The target is a DNA-binding XRE family transcriptional regulator from Gluconacetobacter.

Target sequence: MFNRIGLFRAERGLTRKALADLVDVNPQTIGFLERGDYKPSLELALKIAQVFDVPVEIIFSLEPFETISTMLQGKTGT

Starting antibody Fv, with heavy (HC) and light (LC) chains each numbered sequentially: VH: QVQLQESGAEVMKPGASVKISCKATGYTFSRHFMEWMKQRPGGGLEYIGEIQIRFNKAYYNEKFKGKATFTADTSSNTAYMQLSSLTSEDSAVYYCARSSLFIDYWGQGTTLTVSS VL: DIELTQSPATLSVTPGDSVSLSCRASQSISESLHWYQQKSHEPPRLLIKYASALESGIPSRFSGSGSGTDFTLSINSVETEDFGMYFCGQSFKLPRTFGGGTKLEIK

Structure prediction before any mutation:
Amino acid sequence: MFNRIGLFRAERGLTRKALADLVDVNPQTIGFLERGDYKPSLELALKIAQVFDVPVEIIFSLEPFETISTMLQGKTGT
Amino acid sequence: QVQLQESGAEVMKPGASVKISCKATGYTFSRHFMEWMKQRPGGGLEYIGEIQIRFNKAYYNEKFKGKATFTADTSSNTAYMQLSSLTSEDSAVYYCARSSLFIDYWGQGTTLTVSS
Amino acid sequence: DIELTQSPATLSVTPGDSVSLSCRASQSISESLHWYQQKSHEPPRLLIKYASALESGIPSRFSGSGSGTDFTLSINSVETEDFGMYFCGQSFKLPRTFGGGTKLEIK
């Protein structure tokens, strides 16, 4: 499973602790998620997506990500 | 159609405070962030900070800590920026802007003039 | 803070010319670079998001390219309505920062 947690967390100026507090987990869980050592529940994935105000498929994927620009155009153009 | 309507131009004396409003229409106010920018005549854009409406959490650029304060009123879909202890350096156009992944819509701008 | 350096500061062109505007970041920002147009007495308007994705309603003569540190906005066959200021802005890391702008003016 691939993720953009580290990317979006940096974009919003959130530490792992700050993100963990917002989604009610410990900071180590965020670290494990970022490294791909842990697969989140659907609820946790949706909560994380809400923090960044993105569709969940932009931040989590079973396949390697396409560029954000491609995914944004595919969503509006498909 | 997303619209951000800012309050009218302000002429203020040094040392005063001003509160600029940004009324949002055409979208769910709490689903996006509201950002604030400063633009001096002939100058570039400076990011002041943002408020994450859903979480009622603000981030301030270090340059503007103590100068700017952000609030939001979800009942009126209005974001506010207060600027305190005004000086001539605060004379500029101030924009509110909606964002999520990027800034997509800007208010019309509020001109602030600080003169003695 | 991530510094964005735009060049040139001014481009003087005749309508019909094709131009390229440069934006260089002080560190890699991946594709988190956006292009804005600002005409006289107007707020900025989003043209290009994430380096290359054209915003809805923007003419296809605008295009963007680049990733990492070097980014380009291209205008194929400049029209009279295109004159004004162009800013790049990054969303990779807070605080958000903008380039100093490129003024596109009639020769």
């Amino acid at each position: 499973m691939f993720n953009r947690i580290g990317l979006f967390r940096a974009e919003r100026g959130l530490t792992r602790k700050a993100l963990a507090d917002l989604v009610d987990v410990n900071p180590q869980t965020i670290g494990f998620l970022e490294r791909g050592d842990y697969k989140p529940s659907l609820e946790l994935a949706l909560k994380i997506a809400q923090v960044f105000d993105v569709p969940v498929e932009i931040i989590f994927s079973l396949e390697p990500f396409e560029t954000i620009s491609t995914m944004l155009q595919g969503k509006t153009g498909t | 159609q997303v619209q951000l309507q800012e309050s009218g131009a302000e002429v203020m004396k040094p040392g005063a405070s001003v509160k600029i409003s940004c009324k949002a229409t055409g979208y769910t106010f709490s689903r996006h962030f509201m950002e604030w920018m400063k633009q001096r005549p002939g100058g570039g854009l400076e990011y002041i900070g943002e408020i994450q409406i859903r979480f009622n959490k603000a981030y301030y650029n270090e340059k503007f800590k103590g100068k700017a304060t952000f609030t939001a009123d979800t009942s009126s879909n209005t974001a506010y920026m207060q600027l305190s202890s005004l000086t001539s350096e605060d004379s500029a156009v101030y924009y509110c802007a909606r964002s999520s992944l990027f800034i997509d819509y800007w208010g019309q701008g509020t001109t602030l003039t600080v003169s003695s | 803070d991530i510094e964005l350096t735009q060049s040139p500061a001014t481009l003087s062109v005749t309508p019909g010319d094709s131009v390229s505007l440069s934006c260089r970041a002080s560190q890699s920002i991946s594709e988190s670079l956006h292009w804005y147009q600002q005409k006289s007495h107007e707020p900025p308007r989003l043209l290009i998001k994430y380096a290359s994705a054209l915003e809805s309603g923007i003419p296809s003569r605008f295009s963007g390219s680049g990733s990492g540190t070097d980014f380009t906005l291209s205008i194929n066959s400049v029209e009279t309505e295109d004159f004004g200021m162009y800013f790049c802005g990054q969303s990779f890391k807070l605080p958000r920062t903008f380039g100093g702008g490129t003024k596109l003016e009639i020769k």

All structures and effects on binding here are computed, so treat them as plausible guesses rather than measurements.

What happens with HC E to R at position 50 and LC S to R at position 52?

Prediction: This candidate is a poorer predicted binder. HC E50 forms a salt bridge with target R12, and LC S52 hydrogen-bonds to target S69. The candidate cannot be placed reliably, but a positive charge facing target R12 plausibly repels it.

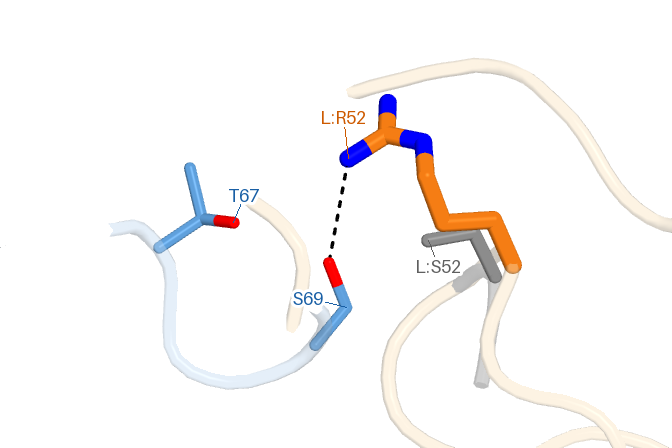
LC S to R at position 52 near target T67 and S69, with the old side chain gray, the new one orange and target residues blue. The close-ups each come from a single predicted structure, whose polar contacts are dashed; a bond that most other predictions lack is treated as absent in the text.

How about HC R to Y at position 31 with LC A to E at position 53?

Prediction: The pair is predicted to impair binding greatly. HC R31 only grazes target D53, while LC A53 rests against target S69 and Q73. Glutamate may fit poorly there, though the new geometry is too uncertain to tell.

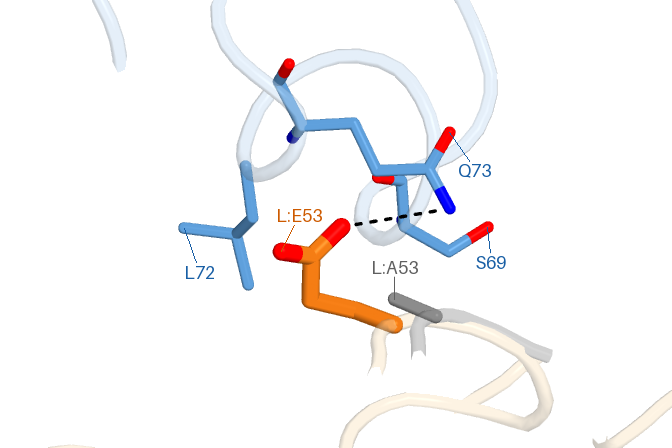
LC A to E at position 53, beside target S69, L72 and Q73.

What follows from HC Q to K at position 52 and LC L to M at position 94?

Prediction: This is a better predicted binder and becomes the incumbent, the design that further replacements build on. LC L94 lies against target R12; methionine keeps that contact, reaches target G13 and adds a backbone-to-backbone hydrogen bond with target A10. HC position 52 hardly meets target R12 before or after. Elsewhere, HC F33 gains target F52 and D53, and HC F102 gains target L72. The fit looks closer, but neither replacement is tested alone.

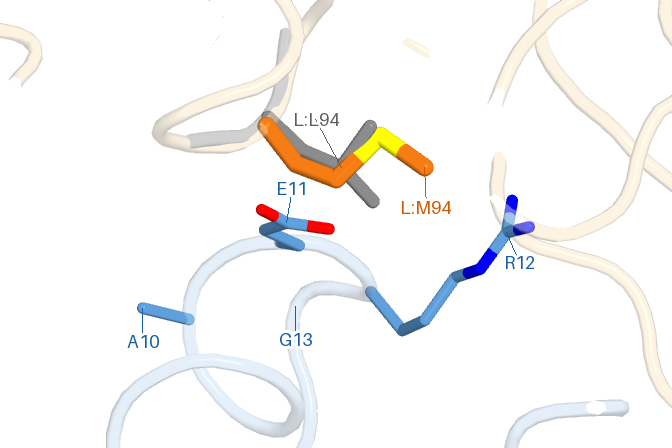
LC L to M at position 94, with target A10, E11, R12 and G13.

What of HC K to D at position 52 with LC E to D at position 31?

Prediction: Binding is predicted to be severely impaired. HC K52 skims target R12, and LC E31 touches target T67 while hydrogen-bonding to target S69. The shorter LC aspartate might not reach, but no dependable structure separates this from the HC charge reversal.

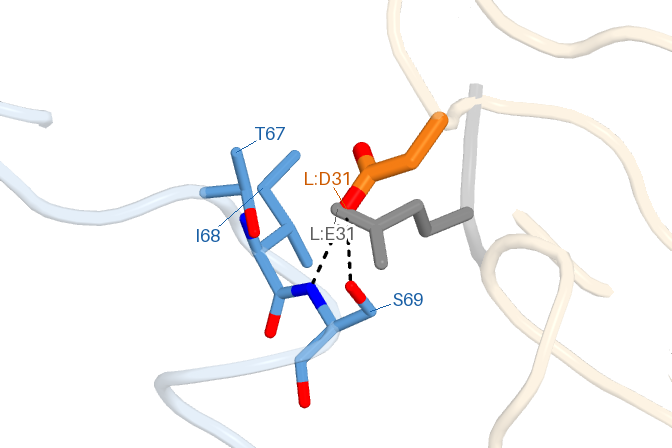
LC E to D at position 31, near target T67, I68 and S69.

How does a candidate fare with HC S to K at position 100, HC L to R at position 101 and LC F to L at position 92?

Prediction: It is a far poorer predicted binder, with no clear placement. In the incumbent, HC S100 makes a backbone hydrogen bond to target R12, HC L101 nestles against target F8 and V54, and LC F92 meets target L7. Pushing a charge into the greasy patch around HC L101 is one likely cost.

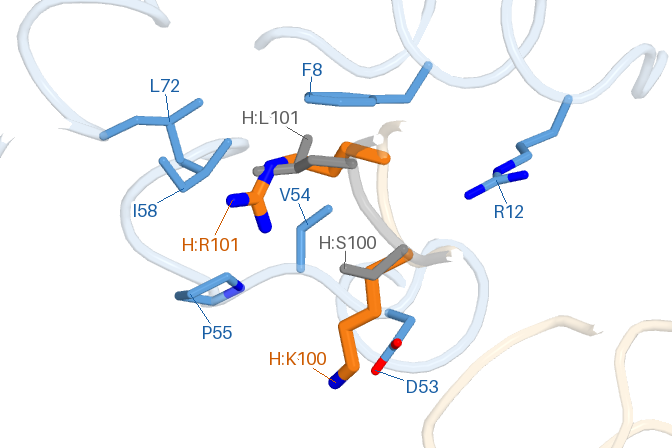
HC L to R at position 101 and S to K at position 100, overlaid on the earlier pose near target F8, R12, D53 and V54.

What comes of HC E to D at position 35 and LC A to Q at position 53?

Prediction: These are predicted to impair binding sharply. HC E35 pairs with target R12, and LC A53 sits against target S69 and Q73. A shorter acid could strain the salt bridge, or glutamine could crowd its neighbours; the new arrangement is unresolved.

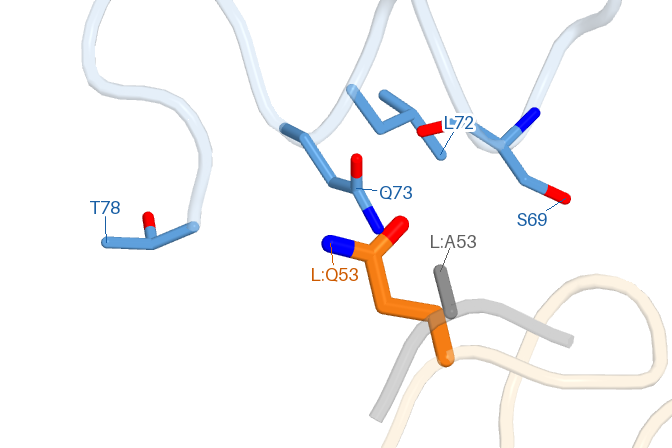
LC A to Q at position 53, among target S69, L72, Q73 and T78.

And HC H to Y at position 32, R to K at position 54 and S to Q at position 100?

Prediction: The result is a much poorer predicted binder. HC H32 grazes target D53, HC R54 leans on target Q50, and HC S100 lies against target R12 and D53. Larger residues near target D53 may not fit, though no trustworthy pose shows this.

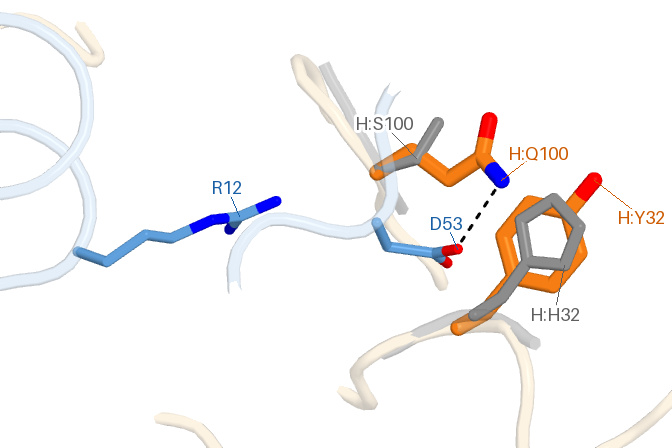
HC S to Q at position 100 and H to Y at position 32, with target R12 and D53.

What do HC F to K at position 55 and LC F to M at position 92 do?

Prediction: They are predicted to impair binding. HC F55 covers target L22, Q50 and V51; lysine keeps only L22 of these and hydrogen-bonds to the backbone of target D21. LC M92 gives up target L7 and merely brushes target E11. Nearby contacts shift too: HC H32 gains a hydrogen bond to target D53, while HC F33 trades target F52 and D53 for L14. The new polar bonds apparently do not repay the lost aromatic packing.

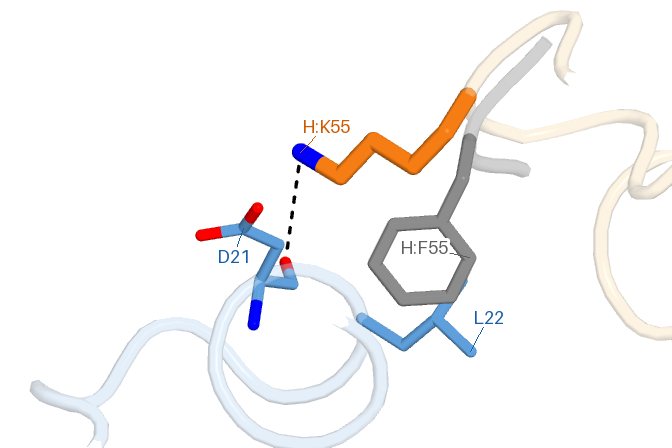
HC F to K at position 55 near target D21 and L22, with the old binder overlaid on the new pose.

What about LC S to A at position 52 and K to V at position 93?

Prediction: The pair is predicted to improve binding, and both are carried forward. LC A52 loses serine's hydrogen bond to target S69 but keeps a backbone one to target Q73. LC position 93 scarcely reaches target A10 either way. The contacts do not explain the gain, but the serine hydroxyl seems dispensable.

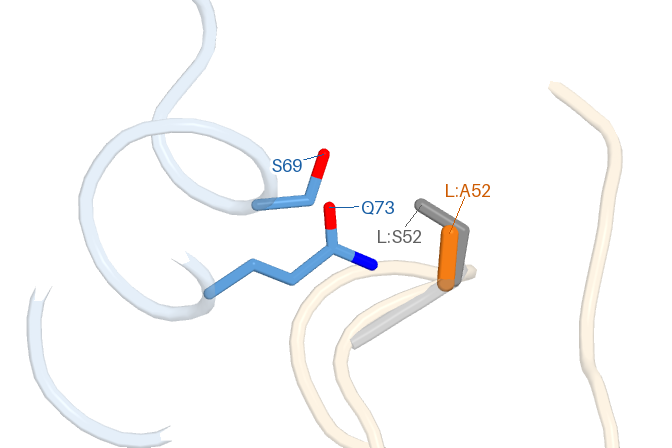
LC S to A at position 52, beside target S69 and Q73.

Where do LC E to N at position 31 and S to Y at position 91 lead?

Prediction: They give a far poorer predicted binder. LC E31 engages target T67 and S69, while LC S91 only just reaches target E11. With the candidate's position uncertain, either the lost acid or the bulky ring could be responsible.

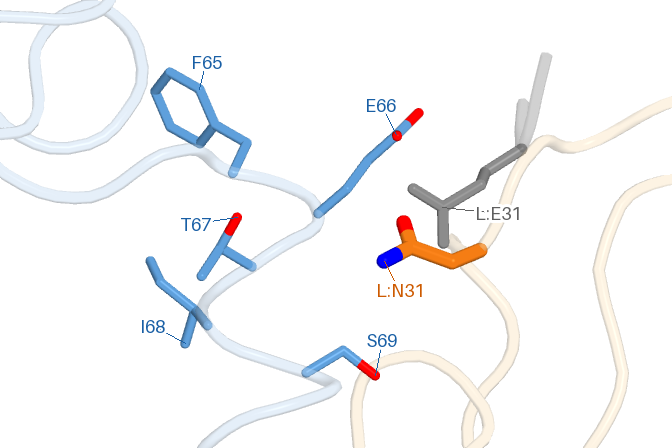
LC E to N at position 31, near target T67, I68 and S69.

What is the effect of HC H to K at position 32, HC I to A at position 53 and LC S to I at position 91?

Prediction: Binding is predicted to improve, making this the incumbent. HC K32 turns a glancing contact with target D53 into a salt bridge, and the larger LC I91 now presses against target E11. HC position 53 has no lasting target contact in either form, but neighbouring HC K52 gains hydrogen bonds to the backbone of target Q50 and V51. Charge pairing and fuller packing may both contribute.

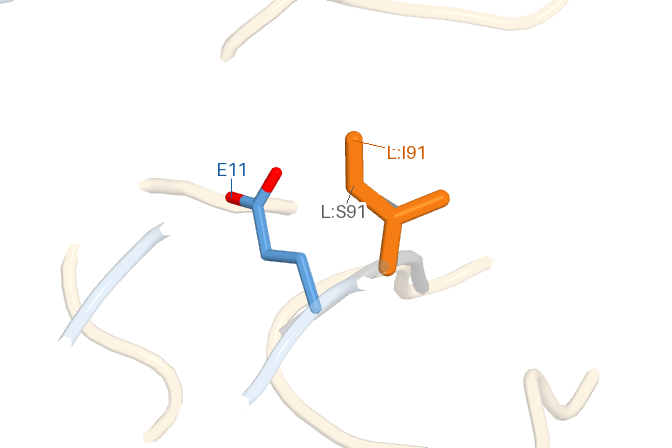
LC S to I at position 91, next to target E11.

How do HC F to L at position 33, HC R to H at position 54 and LC Y to D at position 50 play out?

Prediction: They are predicted to impair binding heavily, and no reliable complex emerges. HC F33 lies against target R12 and F52, HC R54 now just skims target Q50, and LC Y50 spans target I68, S69 and L72. Removing both rings probably costs packing, and aspartate is a poor match for nonpolar neighbours.

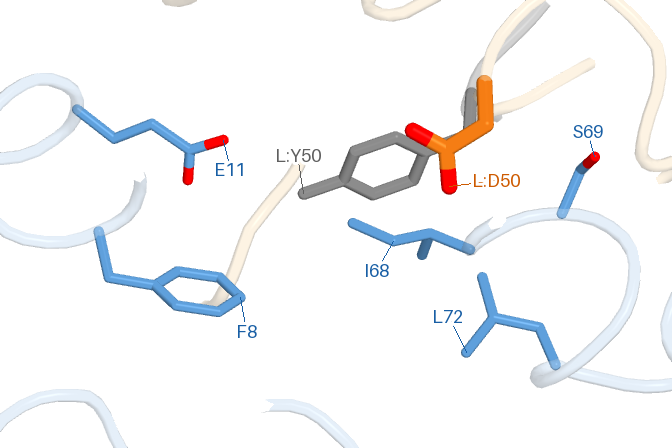
LC Y to D at position 50, overlaid on the earlier pose near target I68, S69 and L72.

What happens with HC R to W at position 31 and E to S at position 35?

Prediction: This candidate is a much poorer predicted binder. In the incumbent, HC R31 forms a salt bridge with target D53, and HC E35 with target R12. Tryptophan only grazes its partner, serine makes no steady contact, and HC S99 loses its hydrogen bond to target R12. The missing charge pairs are the likely cause.

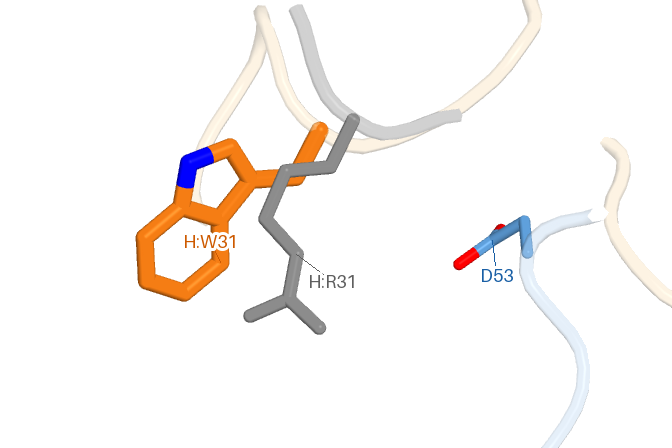
HC R to W at position 31, beside target D53.

What of HC E to L at position 50 and L to F at position 101?

Prediction: Binding is predicted to be greatly impaired. HC F101 retains target F8 and V54 and adds target L72. However, HC L50 cannot form glutamate's salt bridge with target R12, which also loses HC E35 and S99. Extra packing seems unable to offset that broken network.

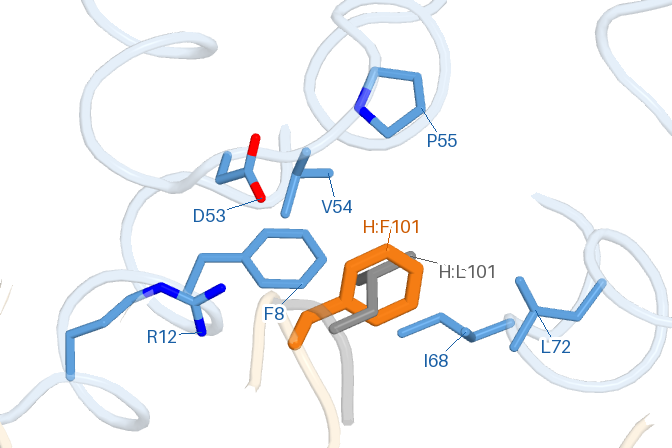
HC L to F at position 101, among target F8, R12, V54 and L72.

How about HC E to W at position 35 with K to Y at position 52?

Prediction: A far poorer predicted binder results. Target R12 loses its bonds to HC positions 35 and 99. HC Y52 still hydrogen-bonds to the backbone of target Q50 but not V51, and LC E31 loses its bond to target S69. The missing acid is again a suspect, though it never changes alone.

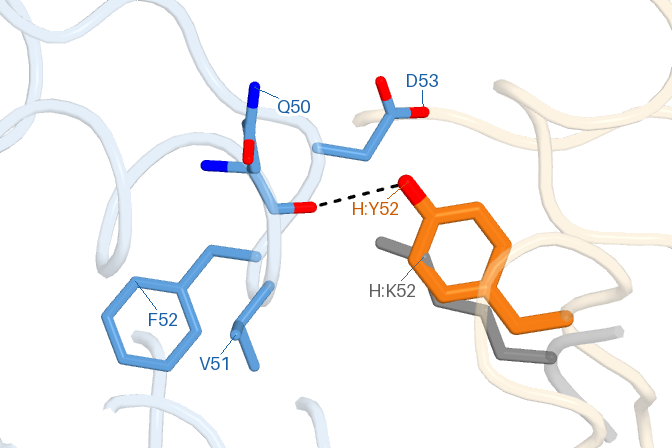
HC K to Y at position 52, with target Q50, V51, F52 and D53.

What follows from HC F to A at position 33 and R to G at position 54?

Prediction: These are predicted to impair binding severely. Neither small residue holds a contact, so the ring's packing against target R12 and F52 disappears, as does the faint touch on target Q50. HC E35 and K52 also lose their target bonds, suggesting that the replaced residues help position their neighbours.

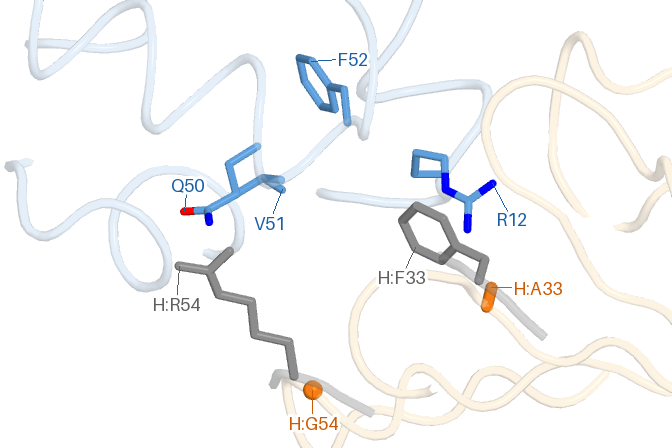
HC F to A at position 33 and R to G at position 54, near target R12, Q50, V51 and F52.

The best design overall carries HC K32, K52 and A53 with LC A52, I91, V93 and M94. It is a far better predicted binder than the start, with an interface modelled at moderate confidence.

Final sequence: VH: QVQLQESGAEVMKPGASVKISCKATGYTFSRKFMEWMKQRPGGGLEYIGEIKARFNKAYYNEKFKGKATFTADTSSNTAYMQLSSLTSEDSAVYYCARSSLFIDYWGQGTTLTVSS VL: DIELTQSPATLSVTPGDSVSLSCRASQSISESLHWYQQKSHEPPRLLIKYAAALESGIPSRFSGSGSGTDFTLSINSVETEDFGMYFCGQIFVMPRTFGGGTKLEIK

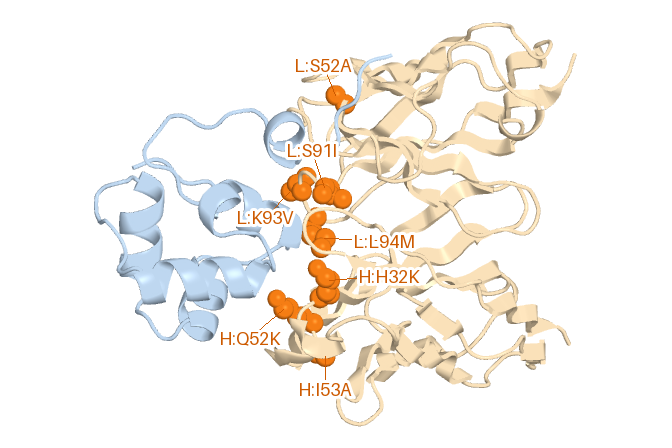
The final complex, with the target pale blue, the binder pale orange and side chains that differ from the start as orange spheres.

The predictions favor a binder that surrounds target R12 with glutamates at HC 35 and 50, an aromatic ring at HC 33 and serines at HC 99 and 100. They favor basic residues at HC 31 and 32 facing target D53, and lysine at HC 52 for the backbone of target Q50 and V51.

Around this polar centre they favor hydrophobic packing: HC F55 on target L22 and V51, HC L101 on target F8 and V54, LC Y50 on target I68 and L72, and LC I91, F92 and M94 along the target stretch from L7 to G13. Near target S69, they favor glutamate at LC 31 and small residues at LC 52 and 53.

Because replacements come in groups, these preferences are inferences. They argue against removing or shortening the acids around target R12, putting charges on nonpolar patches, and giving up aromatic packing.